A binder for the CENP-V/GFA domain-containing protein from Aspergillus faces a chemically mixed surface. Aromatic and aliphatic side chains lie among charged groups and loops with exposed backbone. Covering nonpolar atoms is generally favorable, but a polar group that loses its water needs a new partner, so the problem is to match each part of the site with suitable chemistry.

Target sequence: MNYKGSCHCGAATFSFSLPADIYETEVLSCNCSICSKNGYLMVYPKASEMTIHHSEDAVTEYRWASKQYPHSFCSSCGTSLYAKGPEGSDLRAVNARTIEGVELEKLKLKPIDGRSI

Starting binder, a 74-residue minibinder with three helices: SQEEKERILEEFKEILRELRKMARKSEEGREEAFRILIIIMKILMKLEKEVTNPFVKSIIREMLRLIFIHFHSF

Computed backbone of the complex, before any changes:
């Protein structure tokens, strides 16, 4: 299933695929500080199945702790978009809130206690 | 089976919890836990590429996801 993501102002856009319909996919709702403050609802496409359609300047990266997992947000409107795993990793996390046309109330949310792990 | 996968992943979560406890005790413990976790992550990334069994591969991907969440919550 193919999806497009964007920030509120439209400057940052990307696309990705999931192996199943988004509404049949478990969407992780993590309680850690960055996820709770930014409202991240996480889905995990592979890097090979994700394409960035914006310039580097359209987003700003935030790194903390290990600094291995950059989180990108729109430089202009601040929308939290996606995070990458370490360099060379196929791991990506996309904020499902940014999926164009998504109906948030239909998502299958799975709470995860990120604070304790 | 799915039940076996969930048991393996729960044991992995306990390892992550122990690393977090180590990280909270001191700055030295935090650096050591971080170093250990990077090593584990690199091993799992390599194994995911080489393993062909879909069941084992799915377990490795979930472990990598848990590591990502673990770093996320610091």
């Amino acid at each position: 299933m193919n999806y497009k993501g964007s920030c509120h102002c439209g400057a940052a856009t990307f696309s990705f695929s999931l192996p199943a319909d988004i509404y049949e996919t478990e969407v992780l709702s993590c309680n850690c500080s960055i996820c709770s403050k930014n409202g991240y609802l996480m889905v995990y496409p592979k890097a090979s199945e994700m394409t960035i359609h914006h310039s580097e300047d359209a987003v700003t990266e935030y790194r903390w702790a290990s600094k291995q997992y950059p989180h990108s947000f729109c430089s202009s409107c601040g929308t939290s978009l996606y995070a990458k795993g370490p360099e060379g990793s196929d791991l990506r996390a996309v904020n499902a809130r940014t999926i164009e046309g998504v109906e948030l109330e239909k998502l299958k949310l799975k709470p995860i206690d990120g604070r304790s792990i | 089976s799915q039940e076996e996968k969930e048991r393996i992943l729960e044991e992995f979560k306990e390892i992550l919890r122990e690393l977090r406890k180590m990280a909270r005790k001191s700055e030295e413990g935090r650096e050591e836990a971080f170093r250990i976790l990077i090593i584990i992550m690199k091993i799992l990334m390599k194994l995911e590429k080489e393993v062909t069994n879909p069941f084992v591969k799915s377990i490795i991907r979930e472990m990598l996801r848990l590591i990502f969440i673990h770093f996320h919550s610091f």

All structures and outcomes here are computed, and statements about binding describe predicted interface quality without experimental support. Each mutant is made from the best design so far, the incumbent, and compared with it. Mutations are always in the binder.

The first mutant changes Arg17 to Ser in helix 1, where the arginine rests against target Ile117. Predicted binding is about the same, and the starting design remains the incumbent. The serine makes no stable target contact, which suggests that the arginine's packing contributes little.

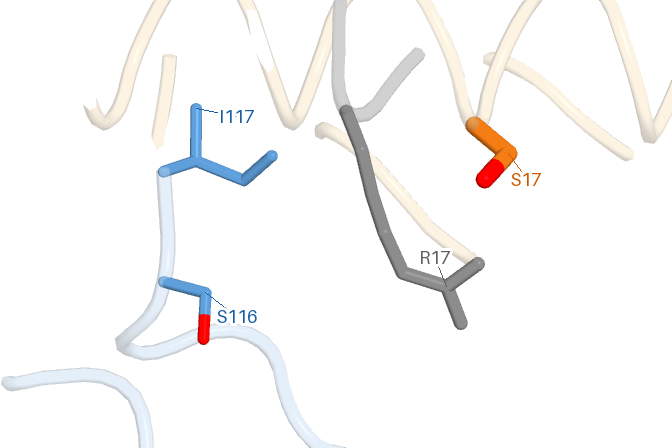
Arg17 to Ser near target Ser116 and Ile117, with the old side chain gray, the new one orange and target residues blue. Throughout, dashed lines are the polar contacts of just the one model drawn; some don't hold up in repeat predictions, and the text doesn't count them.

Met41 to Leu in helix 2 comes with Phe74 to Leu at the binder's tail. The old residues touch target Pro86 and Ala65, respectively. Predicted binding barely moves, and neither mutation is kept. The mutant cannot be placed reliably on the target, so it offers no structural lesson.

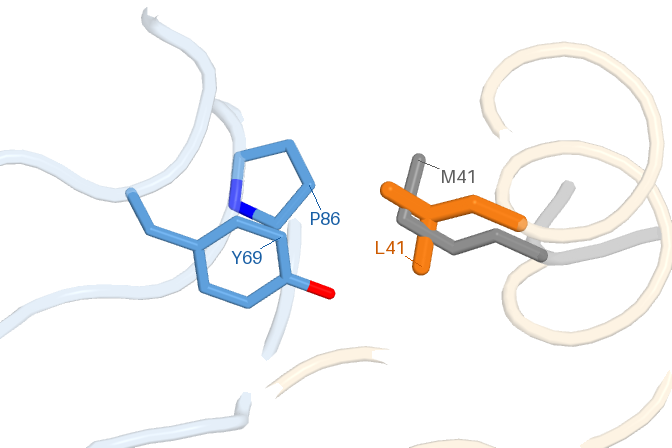
Met41 to Leu beside target Tyr69 and Pro86.

Arg30 to Leu in helix 2 and Ile67 to Val in helix 3 replace residues that only graze target Ala65 and Tyr69, respectively. No clear change in binding is predicted, and the incumbent stays. Again the modelled arrangement is too uncertain to interpret.

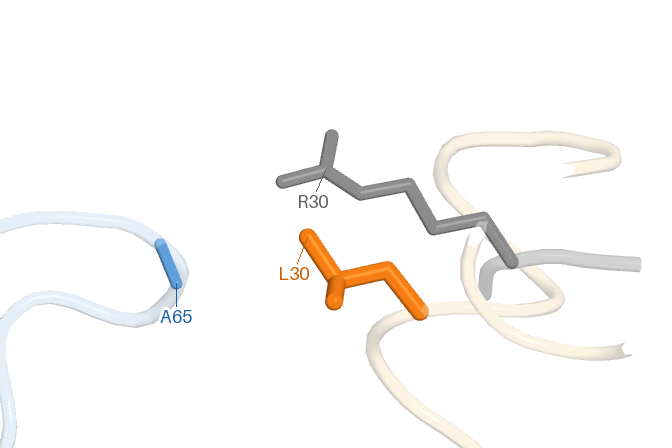
Arg30 to Leu near target Ala65.

Helix 3 next receives Arg61 to Lys, Ile67 to Trp and Phe68 to Trp. Arg61 lies against the like-charged target Lys46, Ile67 brushes target Tyr69, and Phe68 sits among target Tyr44, Tyr69, Ala83, Leu91 and Ala93. The mutant is predicted to bind about as well as the incumbent and is set aside. Its placement is doubtful, so the tie does not show that these substitutions are harmless.

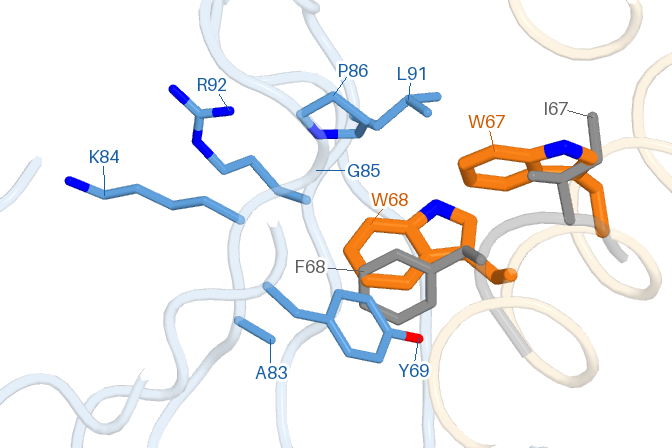
Phe68 to Trp and Ile67 to Trp among target Tyr69, Ala83, Pro86 and Leu91.

Arg65 to Ile changes a helix 3 residue that leans on target Tyr44. This mutant is predicted to bind far more tightly and becomes the incumbent. Ile65 still meets that tyrosine, and a compact hydrocarbon probably suits the ring better than a flexible, charged side chain that is costly to bury. Contacts also shift elsewhere: binder Arg17 gains a hydrogen bond to target Ser116, and binder Ile38 reaches target Pro86. The gain belongs to this one mutation, though some of it may arise as the interface resettles.

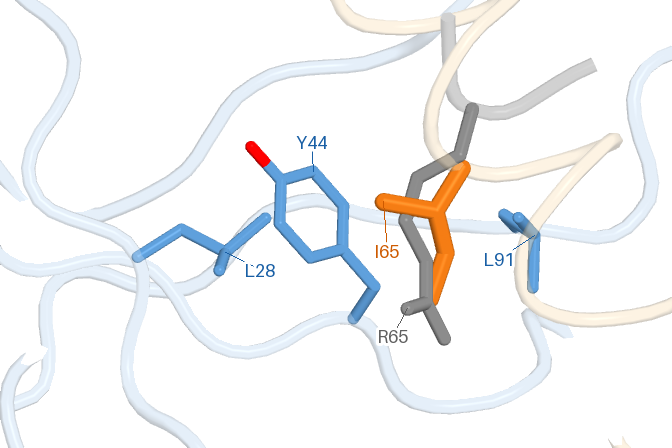
Arg65 to Ile with target Leu28, Tyr44 and Leu91.

On this background, Lys13 to Tyr in helix 1 accompanies Phe71 to Ile in helix 3. The lysine touches target Ile117, and the phenylalanine touches target Tyr69 and Pro86. The pair is predicted to bind more weakly and is dropped. Both new residues keep the same partners, so those contacts do not explain the decline, although binder Arg17 loses its hydrogen bond.

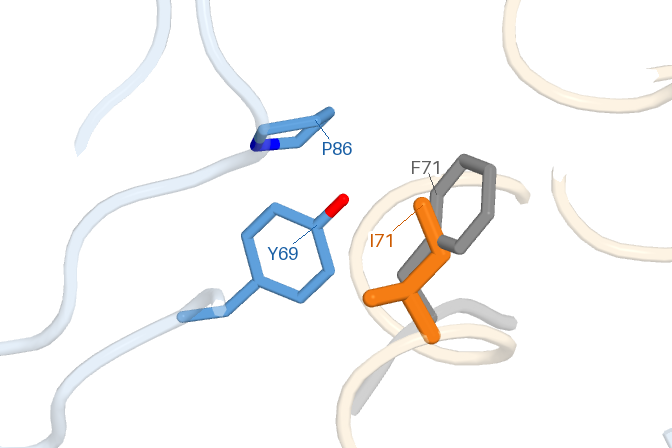
Phe71 to Ile beside target Tyr69 and Pro86.

Consider Leu16 to Val, Arg20 to Pro and His72 to Ser together. In helix 1, Leu16 and Arg20 press against target Ile117, and the arginine hydrogen-bonds to its backbone. In helix 3, His72 contacts target Tyr69 and His71 and bonds to the backbone of target Lys84. The mutant is predicted to bind far more weakly and is discarded. Val16 loses steady contact, Pro20 keeps only the packing, and Ser72 touches target Trp64 instead. Lost hydrogen bonds and proline's tendency to disrupt helices are both plausible causes.

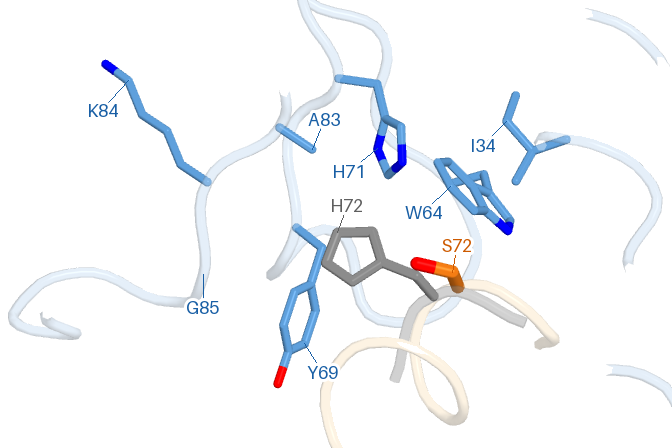
His72 to Ser among target Trp64, Tyr69, His71 and Lys84.

Met41 to His is paired with Phe74 to Met. In the incumbent, Met41 lies against target Pro86 and Ser89, while Phe74 meets target Trp64 and bonds through its backbone to target Ser33. Predicted to bind more weakly, this mutant is not kept. His41 forms hydrogen bonds to target Tyr69 and Ser89, but Met74 makes only glancing contact. The new bonds may not repay the lost packing and the cost of removing water from histidine.

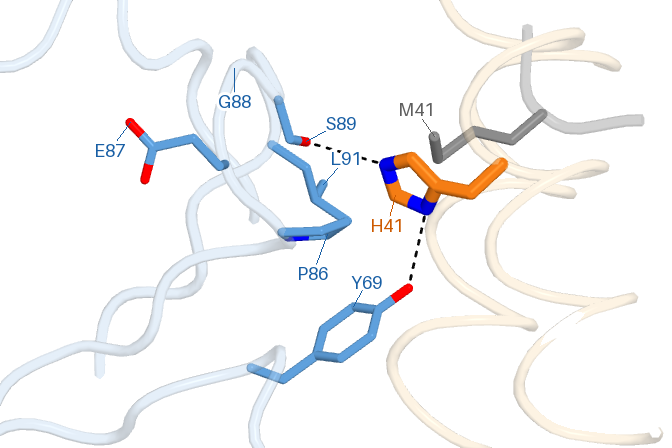
Met41 to His with target Tyr69, Pro86 and Ser89.

Glu48 to Trp in helix 2 and Arg61 to Asp alter the charges around target Lys46. Glu48 forms a salt bridge with that lysine, while Arg61 touches it and target Pro19 and bonds to the backbone of target Tyr44. The result is predicted to bind far more weakly, so the incumbent stands. Asp61 takes over the salt bridge but lacks the backbone bond, and Trp48 scarcely reaches target Asp90. Pairing opposite charges apparently cannot replace what the original residues supply.

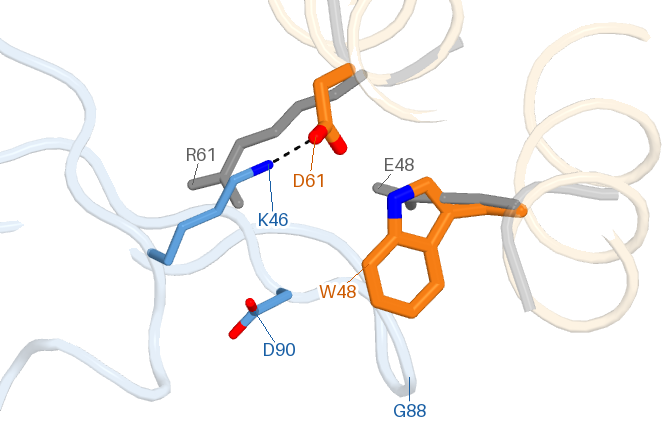
Arg61 to Asp and Glu48 to Trp near target Lys46, Gly88 and Asp90, with the old binder superimposed on the new pose.

Another mutant combines Arg20 to Val, Arg61 to Met and Leu66 to Val. The arginines bond to the target backbone at Ile117 and Tyr44, respectively, and Leu66 in helix 3 skims target Ile112 and Ile117. It is predicted to bind far more weakly and is dropped. Val20 touches target Ile117, Met61 touches target Leu91, and Val66 has no stable partner. Neither arginine replacement has a side chain that donates hydrogen bonds, which likely contributes to the loss.

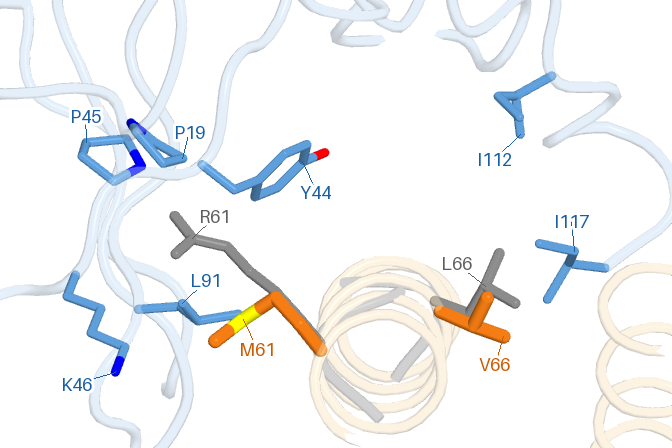
Arg61 to Met and Leu66 to Val with target Tyr44, Lys46, Leu91, Ile112 and Ile117.

Lys13 to Leu and Leu16 to Phe change neighbors of target Ile117, while Arg61 to Ile replaces the partner of the target Tyr44 backbone. This combination is predicted to bind more weakly and is not retained. Leu13 keeps its contact, but neither Phe16 nor Ile61 settles against the target. Added hydrophobicity presumably offers little unless the side chain fits a surface.

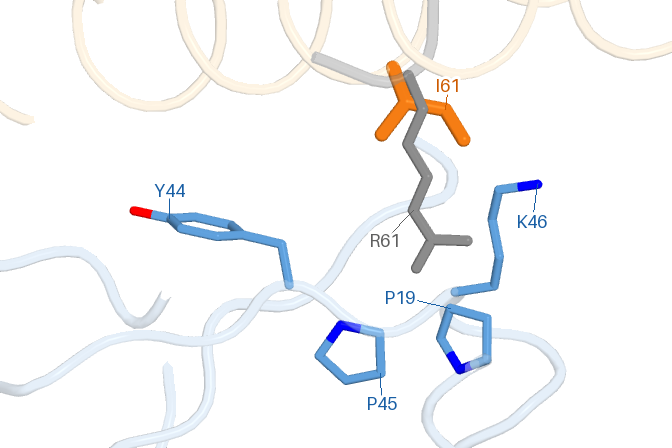
Arg61 to Ile near target Pro19, Tyr44, Pro45 and Lys46.

Met45 to His alters a helix 2 residue lying against target Asp90. The mutant is predicted to bind more weakly, and methionine stays. His45 touches target Ser89 and hydrogen-bonds to both the side chain and backbone of target Asp90, but the salt bridge from binder Glu48 to target Lys46 disappears. A local gain seems to be outweighed by a loss next door.

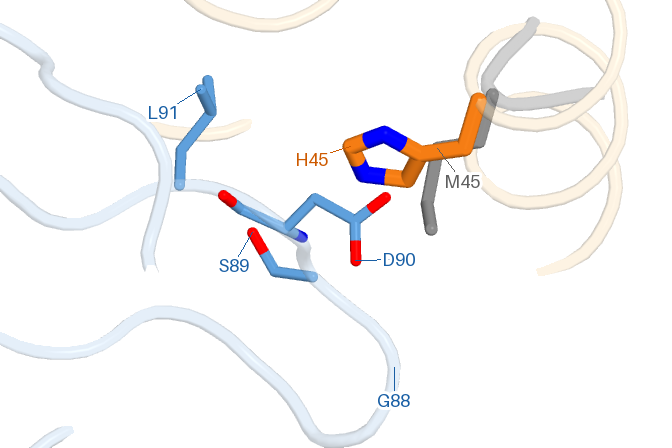
Met45 to His beside target Gly88, Ser89, Asp90 and Leu91.

Ile38 to Met in helix 2 comes with Phe74 to Gln. The isoleucine contacts target Pro86, and the phenylalanine contacts target Trp64 and Ser33. This mutant is predicted to bind more tightly, and both mutations are carried forward. Met38 stays on the proline, while Gln74 lightly touches target Trp64, Ala65, Ser66 and Tyr69. A polar residue may suit the chain end, but the contacts neither explain the gain nor assign it to one mutation.

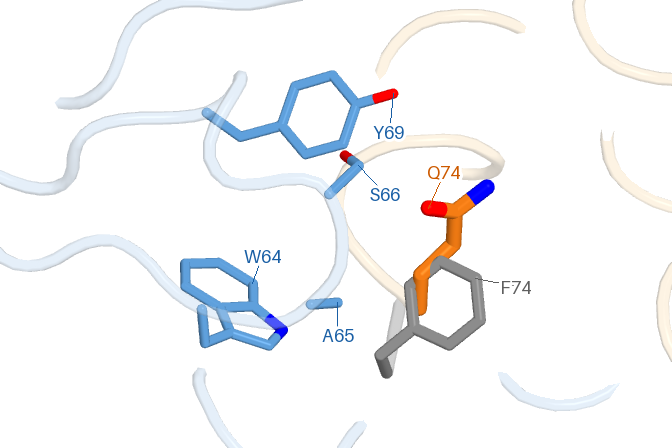
Phe74 to Gln near target Trp64, Ala65, Ser66 and Tyr69.

Helix 3 now takes Leu64 to Gln, Phe71 to Asp and His72 to Gln. Leu64 grazes target Lys46, Asp90 and Leu91, Phe71 rests on target Tyr69 and Pro86, and His72 touches and hydrogen-bonds to target His71. Predicted to bind more tightly, the mutant becomes the incumbent. Gln64 remains peripheral. Asp71 bonds to the side chain and backbone of target Ser66 while staying against the tyrosine. Gln72 keeps the histidine bond, nestles against target Cys32, Ile34 and Trp64, and bonds to that tryptophan through its own backbone. Better-matched polar groups probably help, although the three effects cannot be separated.

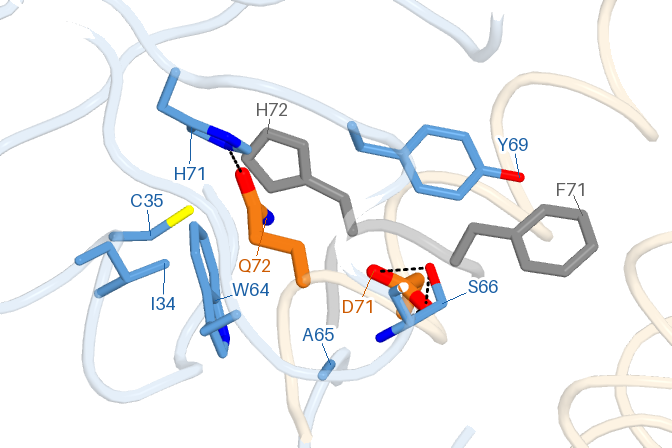
His72 to Gln and Phe71 to Asp among target Ile34, Trp64, Ser66, Tyr69 and His71.

Glu4 to Ile, Met38 to Ser and His70 to Asn place a mutation in each helix. Glu4 has no stable target partner, Met38 touches target Gln68 and Pro86, and His70 lies against target Ile117 and bonds to its backbone. Predicted binding is essentially unchanged, so the incumbent stays. Ile4 remains out of contact, Ser38 hydrogen-bonds to target Gln68, and Asn70 reproduces the histidine's interactions, suggesting that either donor can serve there.

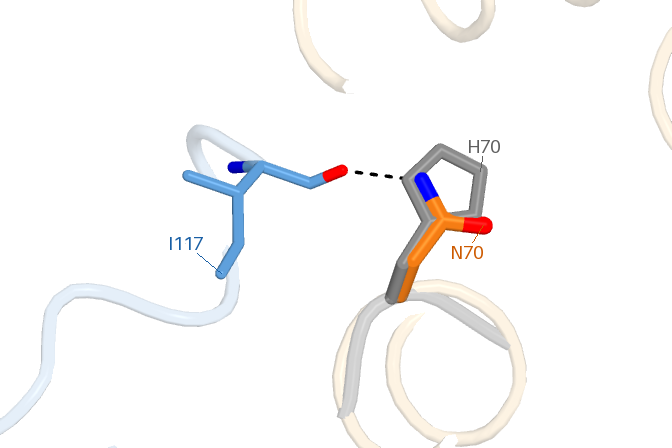
His70 to Asn beside target Ile117.

Asp71 to Asn and Gln72 to Arg replace the side chains that hydrogen-bond to target Ser66 and His71, respectively. The mutant is predicted to bind more weakly and is set aside. Asn71 holds the serine's side chain but loses its backbone, and Arg72 keeps much of the packing but loses the histidine bond. Aspartate may be the better acceptor here, and arginine cannot accept a hydrogen bond as glutamine's side chain can.

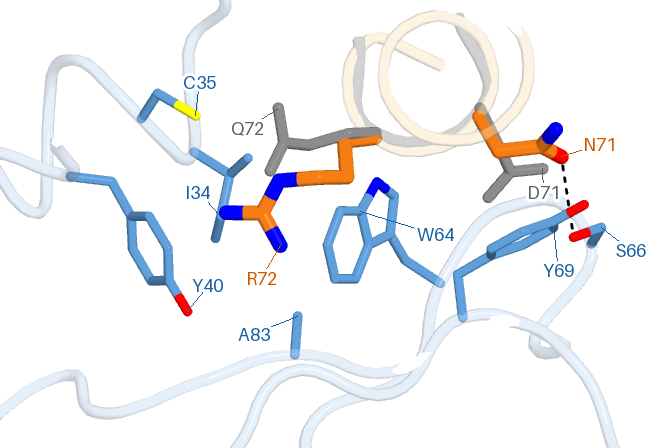
Gln72 to Arg and Asp71 to Asn with target Ile34, Trp64, Ser66 and Tyr69.

In helix 2, Gly29 to Leu changes a residue without steady target contact, and Met38 to Asp changes the neighbor of target Gln68 and Pro86. The pair is predicted to bind about as tightly as the incumbent, which is retained. Leu29 finds no partner, and Asp38 only brushes the glutamine. Together with the serine variant, this suggests that packing at binder position 38 is dispensable.

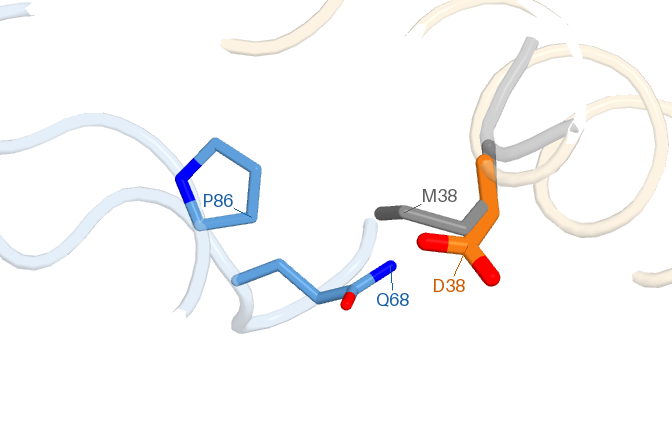
Met38 to Asp near target Gln68 and Pro86.

Leu16 to Arg, Arg20 to Lys and Phe68 to Met arrive together. Leu16 touches target Ile117, Arg20 bonds to the target backbone at Gly114, Arg115 and Ile117, and Phe68 lies among target Tyr44, Tyr69, His71, Ala83, Leu91 and Ala93. The mutant is predicted to bind far more weakly and is discarded. Arg16 keeps its contact, Lys20 bonds to the target backbone at Ser116 and Ile117, and Met68 no longer reaches target Tyr44 or His71. Conserving charge or hydrophobicity may be insufficient where arginine's forked tip or a flat ring provides the fit.

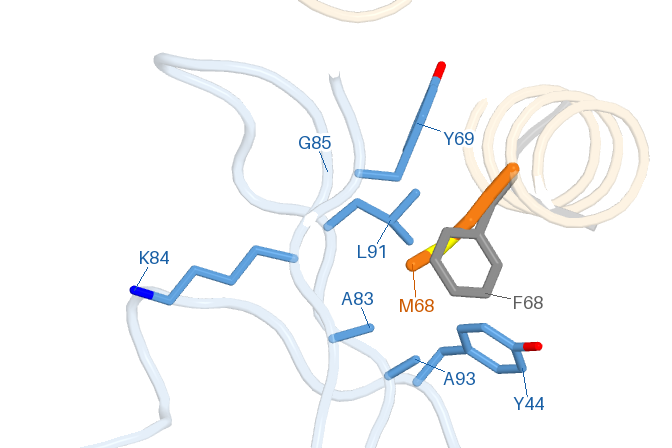
Phe68 to Met among target Tyr44, Tyr69, Ala83, Leu91 and Ala93.

The best design overall carries Ile38 to Met, Leu64 to Gln, Arg65 to Ile, Phe71 to Asp, His72 to Gln and Phe74 to Gln. It is predicted to bind far more tightly than the start, with a confidently modelled interface.

Its sequence is: SQEEKERILEEFKEILRELRKMARKSEEGREEAFRILMIIMKILMKLEKEVTNPFVKSIIREMQILIFIHDQSQ

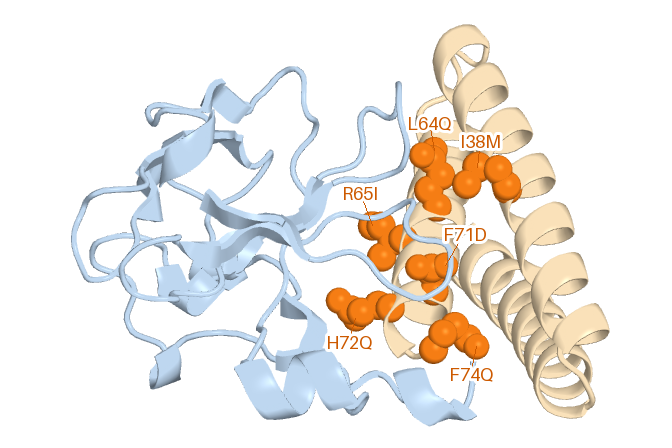
The whole final complex, with the target pale blue, the binder pale orange and side chains that differ from the start as orange spheres.

The predictions favor a binder whose helix 3 presents a nonpolar patch followed by polar groups. Ile65 against target Tyr44 has the clearest support, and the ring of Phe68 covers the neighboring hydrophobic surface. Beyond them, the favored combination is aspartate at 71 for target Ser66, glutamine at 72 for target Trp64 and His71, and a donor such as histidine or asparagine at 70 for the backbone of target Ile117.

The predictions also favor arginines at binder positions 20 and 61 to hydrogen-bond to the target backbone, with Leu16 against target Ile117, although this evidence comes from combined mutations. Methionine fares better than histidine at 45, and perhaps at 41, whereas positions 17 and 38 appear tolerant. The changes to avoid are trading those arginines for nonpolar or acidic residues, putting proline into helix 1, and adding a hydrogen bond at the expense of existing packing or a salt bridge.